# Designing a nanobody against a Bacteroidota BART domain-containing protein

Target sequence: MIVVKVTYSVHDDYVHMNKKMIESFLKDFRKLDGTQFLYTILQGGESNTFVHISQYKNKEIQDQLLRIPSFVLFQEQRDKNLAVEPKIEFMNFIGSSNDPF

Starting nanobody, numbered sequentially along the chain: EVQLVESGGGLVQAGGFLRLSCELRGSVFSAYGMAWFRQAPGKEREFVAGMFFEAYYAEFVKGRFTISRDNAKSTVYLQMSSLKPEDTAIYFCARSRAWYSVSPTTDYYYWGRGTQVTVSS

All structures and binding effects here are computed predictions, not experimental measurements.

## V28→L + Y109→A

Q: Does V28→L + Y109→A strengthen the nanobody's predicted hold on the target?

A: Yes, predicted binding strengthens. The starting design has no reliable placement, whereas this one docks with L28, in CDR1, against target loop residue P86. A109, in CDR3, makes no consistent contact. Leucine's longer reach may help, though neither swap is tested alone. This design becomes the baseline.

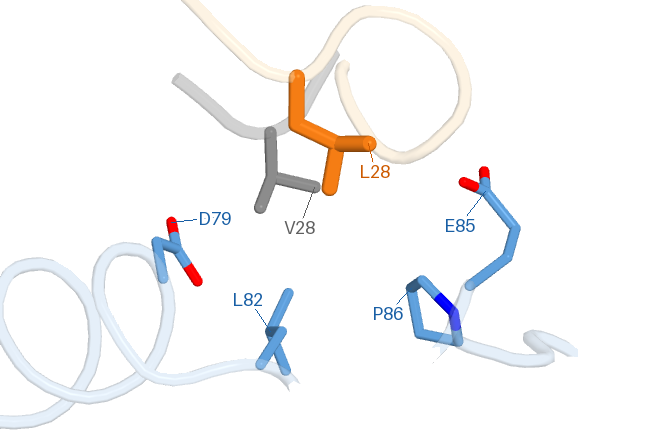
V28→L near target D79, L82, E85 and P86, with the old side chain gray, the new one orange and target residues blue. Here and below, any dashes link polar atoms that lie close in one sampled model; some don't hold up in repeat predictions, and the text doesn't count them.

## R97→K + S103→V

Q: Is predicted binding impaired by R97→K + S103→V?

A: Yes, it is impaired. In the baseline's CDR3, R97 rests on target V72 and S103 on target K59. Lysine keeps the charge but lacks arginine's flat tip, and valine removes a hydroxyl. Either might explain why the model can no longer place the binder confidently. The baseline stays.

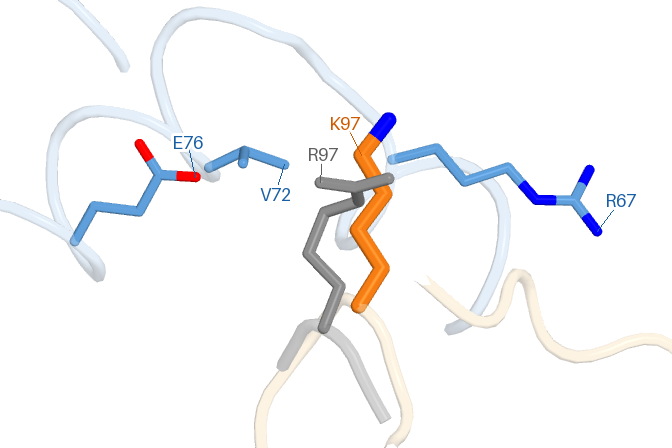
R97→K near target R67, V72 and E76.

## Y32→R + Y100→F

Q: Does modelled binding rise after Y32→R + Y100→F?

A: No, it falls sharply, leaving no dependable pose. The baseline's Y32 (CDR1) hydrogen-bonds to target D79, while its Y100 (CDR3) lies on target strand residues V4, V6, I88 and F90. Arginine could pair with an aspartate and phenylalanine keeps the ring, so these contacts do not readily explain the loss. Neither swap is kept.

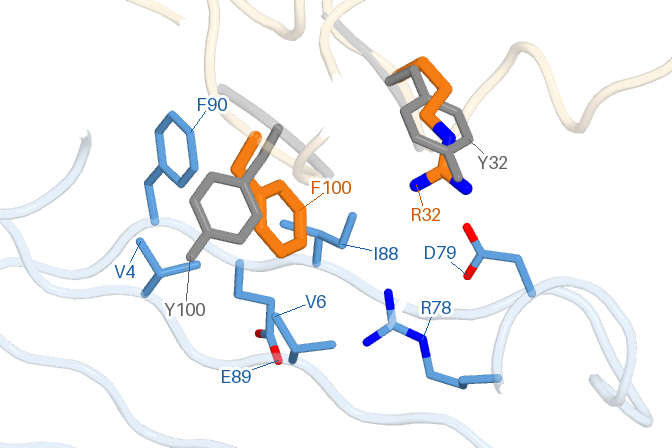
Y32→R + Y100→F laid onto the baseline pose, near target V4, V6, D79, I88 and F90.

## S30→N + Y100→F

Q: Is S30→N + Y100→F predicted to hurt or help binding?

A: It hurts badly in the model, and docking becomes uncertain. S30, in CDR1, hydrogen-bonds to target E85, a geometry that the longer asparagine may not reproduce. Y100→F now features in two large losses, hinting that its hydroxyl matters, but each time another swap could be responsible. The baseline stands.

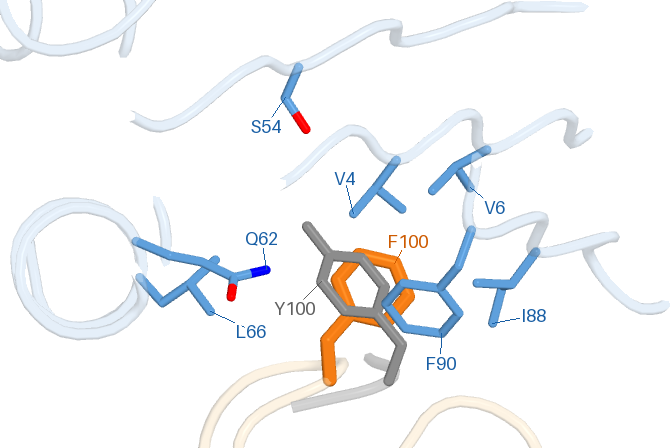
Y100→F near target V4, V6, Q62, I88 and F90.

## Y32→L + R97→F

Q: Does Y32→L + R97→F tighten the predicted grip on the target?

A: No, predicted binding gets much weaker, with no trustworthy pose. Leucine cannot make Y32's hydrogen bond to target D79, and phenylalanine replaces a flexible, charged side chain with a rigid ring beside target V72. Added hydrophobicity may be a poor trade for these polar groups. Both swaps are dropped.

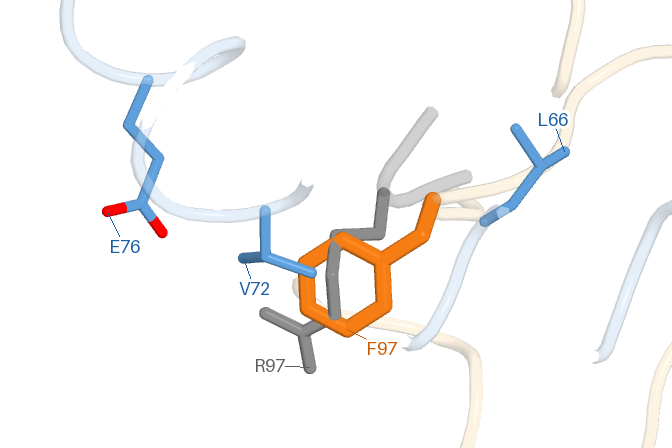
R97→F laid onto the baseline pose, near target L66, V72 and E76.

## Y32→G + F53→L

Q: Does Y32→G + F53→L impair computed binding?

A: Yes, severely, and the binder's position becomes unclear. Glycine removes the side chain that reaches target D79. In CDR2, F53 leans on target I88, and leucine offers a smaller hydrophobic surface. Losing both rings probably leaves too little contact. The baseline is unchanged.

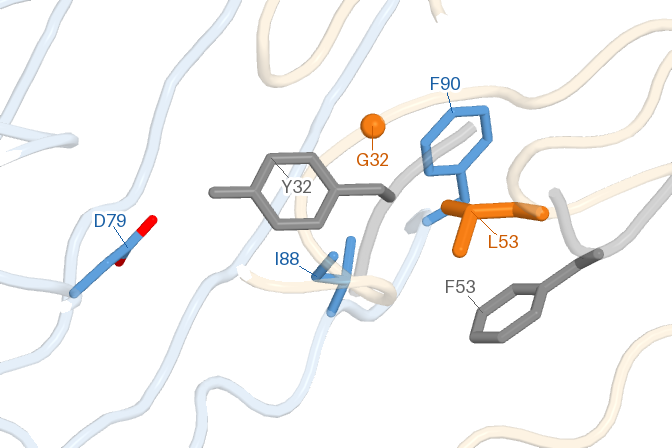
Y32→G + F53→L near target D79, I88 and F90.

## A98→R + V102→Q

Q: Does predicted binding rise after A98→R + V102→Q?

A: No, it falls steeply, and no convincing pose emerges. Both positions are in CDR3: A98 sits against target helix residue L66, while V102 only grazes target K59. A long, charged arginine may not fit where a methyl group does, although the glutamine could also contribute. Neither is carried forward.

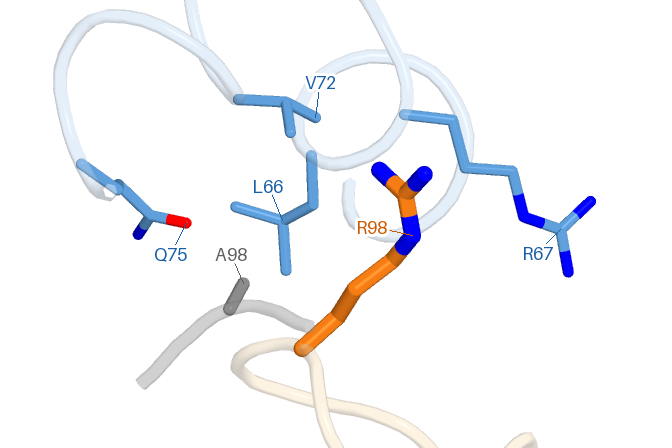
A98→R near target L66, R67, V72 and Q75.

## A98→Y + Y100→E

Q: Does A98→Y + Y100→E hurt or help in the model?

A: It hurts predicted binding, and the placement is unreliable. Tyrosine adds bulk where A98 meets target L66. Glutamate replaces Y100's ring with a charge facing target V4, V6, I88 and F90, a hydrophobic patch likely to bury it poorly. The baseline remains.

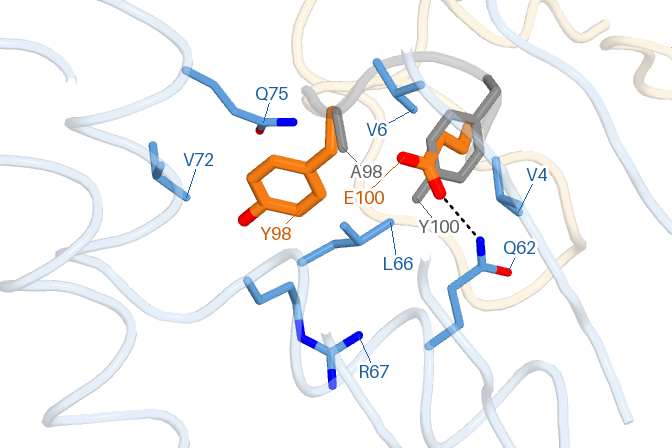
A98→Y + Y100→E near target V4, V6, Q62, L66 and V72.

## L28→F + Y32→I

Q: Does L28→F + Y32→I strengthen predicted binding?

A: No, it gets far weaker, and the model settles on no clear arrangement. Phenylalanine is bulkier than the leucine touching target P86, and isoleucine cannot hydrogen-bond to target D79. Every Y32 replacement so far accompanies a large loss, suggesting that this tyrosine matters. Both swaps are discarded.

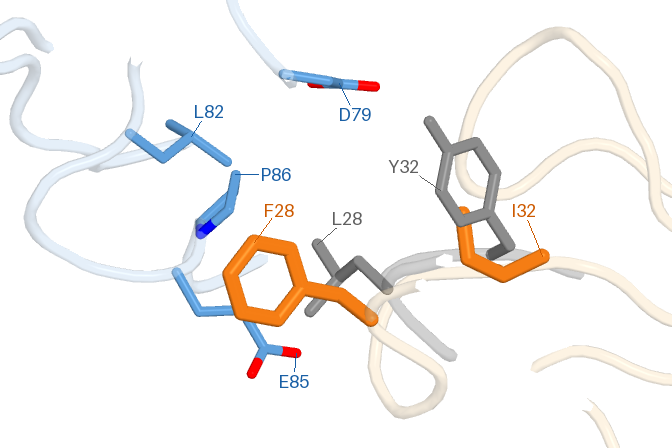
L28→F + Y32→I near target D79, L82, E85 and P86.

## Y56→I + S101→K

Q: Is modelled binding impaired by Y56→I + S101→K?

A: Not at all; it is greatly enhanced. In CDR3, S101 only brushes target K59, D63 and L66. K101 forms a salt bridge with D63, hydrogen-bonds to Q62 and packs against L66 on that target helix. Lysine's nonpolar stem and charged tip suit this mixed surface. Binder position 56, in CDR2, has no stable contact before or after, so lysine is the likelier cause, though it is not isolated.

Elsewhere, Y32 and the R97 backbone gain hydrogen bonds to target Q75, and Y32 now also rests on target D79. Packing of W99 on target D79 and of Y100 on target V6 is lost, as is the T105 backbone's hydrogen bond to target R67. This design becomes the baseline.

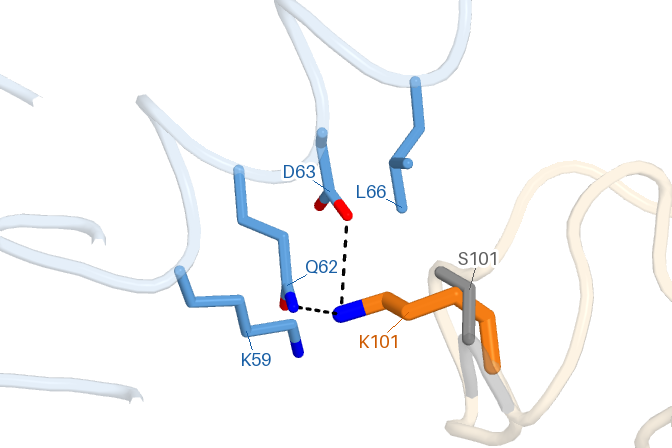
S101→K near target K59, Q62, D63 and L66.

## S30→V + Y100→R

Q: Does computed binding rise after S30→V + Y100→R?

A: No, it drops heavily, without a credible pose. Valine lacks the hydroxyl that S30 offers target E85. In this baseline, Y100 covers target V4, I88 and F90 and hydrogen-bonds to target Q62, and a charged arginine probably suits that mostly nonpolar site poorly. Neither swap is retained.

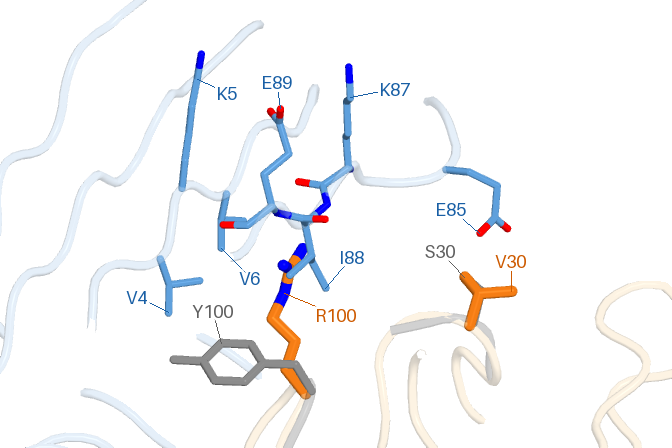
S30→V + Y100→R laid onto the baseline pose, near target V4, V6, E85 and I88.

## Y100→L + S103→L

Q: Is Y100→L + S103→L expected to hurt or help binding?

A: It hurts the prediction greatly, leaving the docking unresolved. L100 is hydrophobic but has neither tyrosine's ring nor a way to hydrogen-bond to target Q62. S103 makes only glancing contact with target K59, so position 100 is the stronger suspect. The baseline holds.

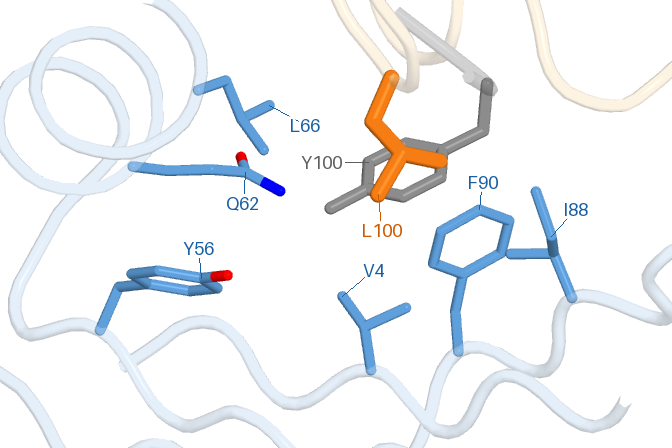
Y100→L near target V4, Q62, L66, I88 and F90.

## F52→N + W99→E

Q: Does F52→N + W99→E strengthen the modelled hold on the target?

A: No, predicted binding weakens greatly. F52, in CDR2, packs against target I88 and F90, while N52 makes no lasting contact. W99, in CDR3, spans target V6, Q75, R78, L82, P86 and I88, hydrogen-bonding to D79 and, through its backbone, Q75. E99 still contacts Q75 and I88 and forms a salt bridge with R78, but covers less surface and puts its negative charge near D79.

Y32 and R97 lose their bonds to target Q75. New packing of L28 on target E85 and A31 on target P86 apparently cannot compensate. The baseline stays.

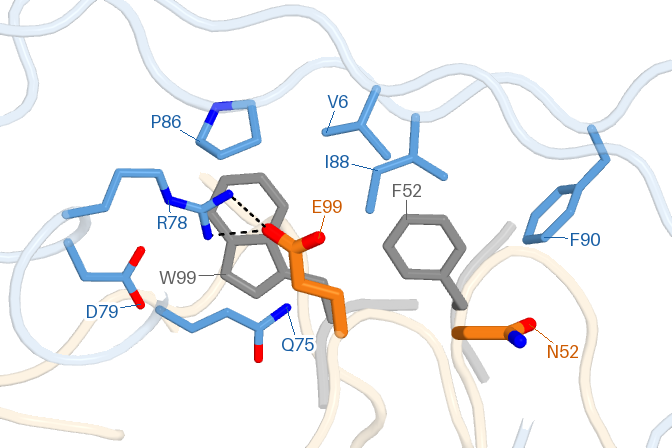
F52→N + W99→E near target Q75, R78, D79, I88 and F90.

## R97→Y + K101→Q

Q: Is predicted binding impaired by R97→Y + K101→Q?

A: No, it is roughly preserved. Y97 keeps the backbone hydrogen bond to target Q75 and adds packing on target R67. Q101 loses the salt bridge to target D63, but retains the target Q62 and L66 contacts and hydrogen-bonds to target K59. Binder D107 also gains a salt bridge with target R67. Gains may offset the loss, and a positive charge at 101 appears dispensable in this pairing. With no clear advantage, the baseline keeps R97 and K101.

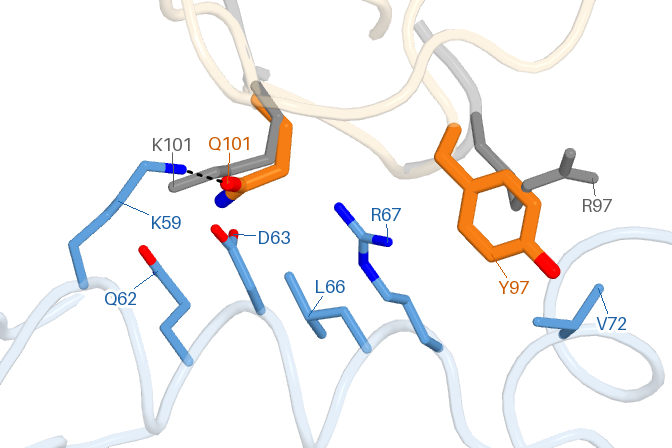
R97→Y + K101→Q near target K59, Q62, D63, L66 and R67.

## W99→D + K101→S

Q: Does modelled binding rise after W99→D + K101→S?

A: No, it falls a long way. D99 hydrogen-bonds to target Q75, pairs with target R78 and touches target I88, but gives up most of tryptophan's packing. S101 hydrogen-bonds to target K59 in place of lysine's contacts with Q62, D63 and L66. As in the E99 design, L28 and A31 gain packing while Y32 and R97 lose target Q75. Both shortened side chains plausibly contribute, and neither is kept.

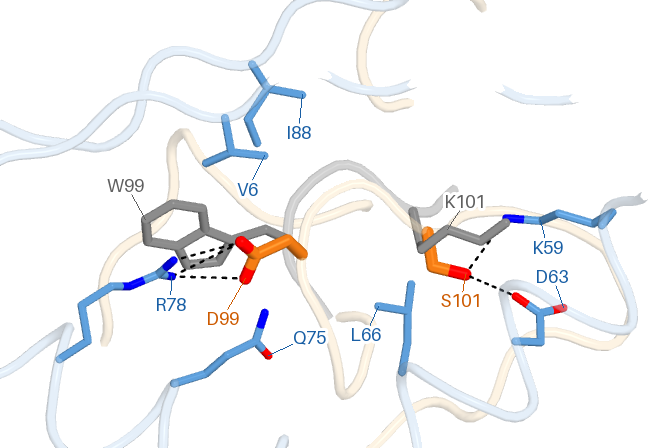
W99→D + K101→S near target K59, D63, L66, Q75, R78 and I88.

## F52→W + S103→G

Q: Does F52→W + S103→G hurt or help computed binding?

A: It hurts severely, and no reliable pose remains. Tryptophan may be too large for F52's place against target I88 and F90. Glycine removes little contact, since S103 only skims target K59, but it could loosen CDR3. The baseline is unchanged.

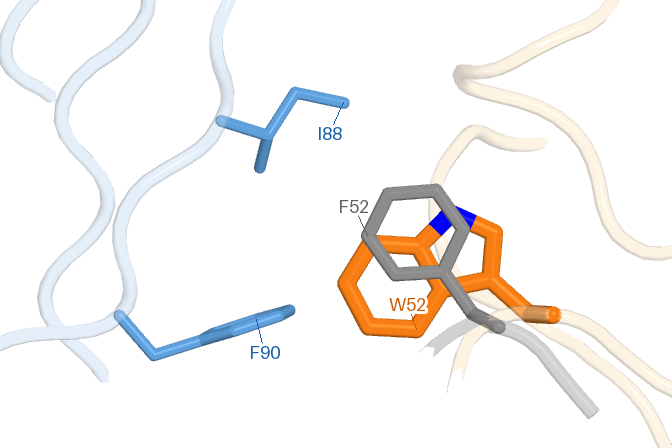
F52→W near target I88 and F90.

## L28→I + Y100→R

Q: Does L28→I + Y100→R strengthen predicted binding?

A: No, it gets much weaker, with the placement in doubt. In this baseline, L28 only lightly touches target D79, L82, E85 and P86, so isoleucine seems a modest change. Arginine again displaces Y100's ring from target V4, I88 and F90, making it the likelier cause. Both swaps are dropped.

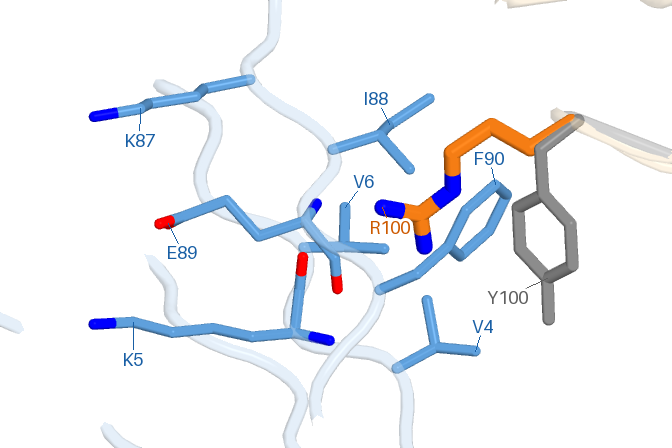
Y100→R laid onto the baseline pose, near target V4, V6, I88 and F90.

## What this target wants from a binder

The best design carries V28→L + Y56→I + S101→K + Y109→A. It is predicted to bind far better than the start, with moderate confidence in its interface.

Its sequence: EVQLVESGGGLVQAGGFLRLSCELRGSLFSAYGMAWFRQAPGKEREFVAGMFFEAIYAEFVKGRFTISRDNAKSTVYLQMSSLKPEDTAIYFCARSRAWYKVSPTTDYAYWGRGTQVTVSS

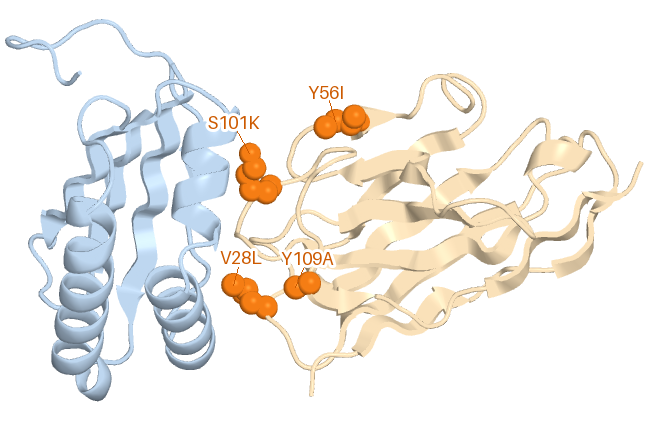
The whole final complex, with the target pale blue, the binder pale orange and side chains that differ from the start as orange spheres.

The predictions favor an aromatic core. Binder F52, F53 and Y100 cover target I88 and F90, with Y100 also reaching V4 and hydrogen-bonding to Q62. Binder W99 bridges the target's strands and its Q75–D79 helical stretch.

Around that core, they favor hydroxyl-bearing S30 for target E85 and Y32 for target Q75 and D79, plus a small A98 against target L66. Position 101 appears to need a long side chain with a polar tip for target Q62 and L66: lysine adds a salt bridge to target D63, while glutamine does about as well when paired with Y97. Position 97 bonds to target Q75 through its backbone.

The predictions disfavor acids at binder position 99, bulk at 98, resizing F52, and every tested replacement of Y32 or Y100. Because all swaps come in pairs, these preferences for individual positions remain inferences.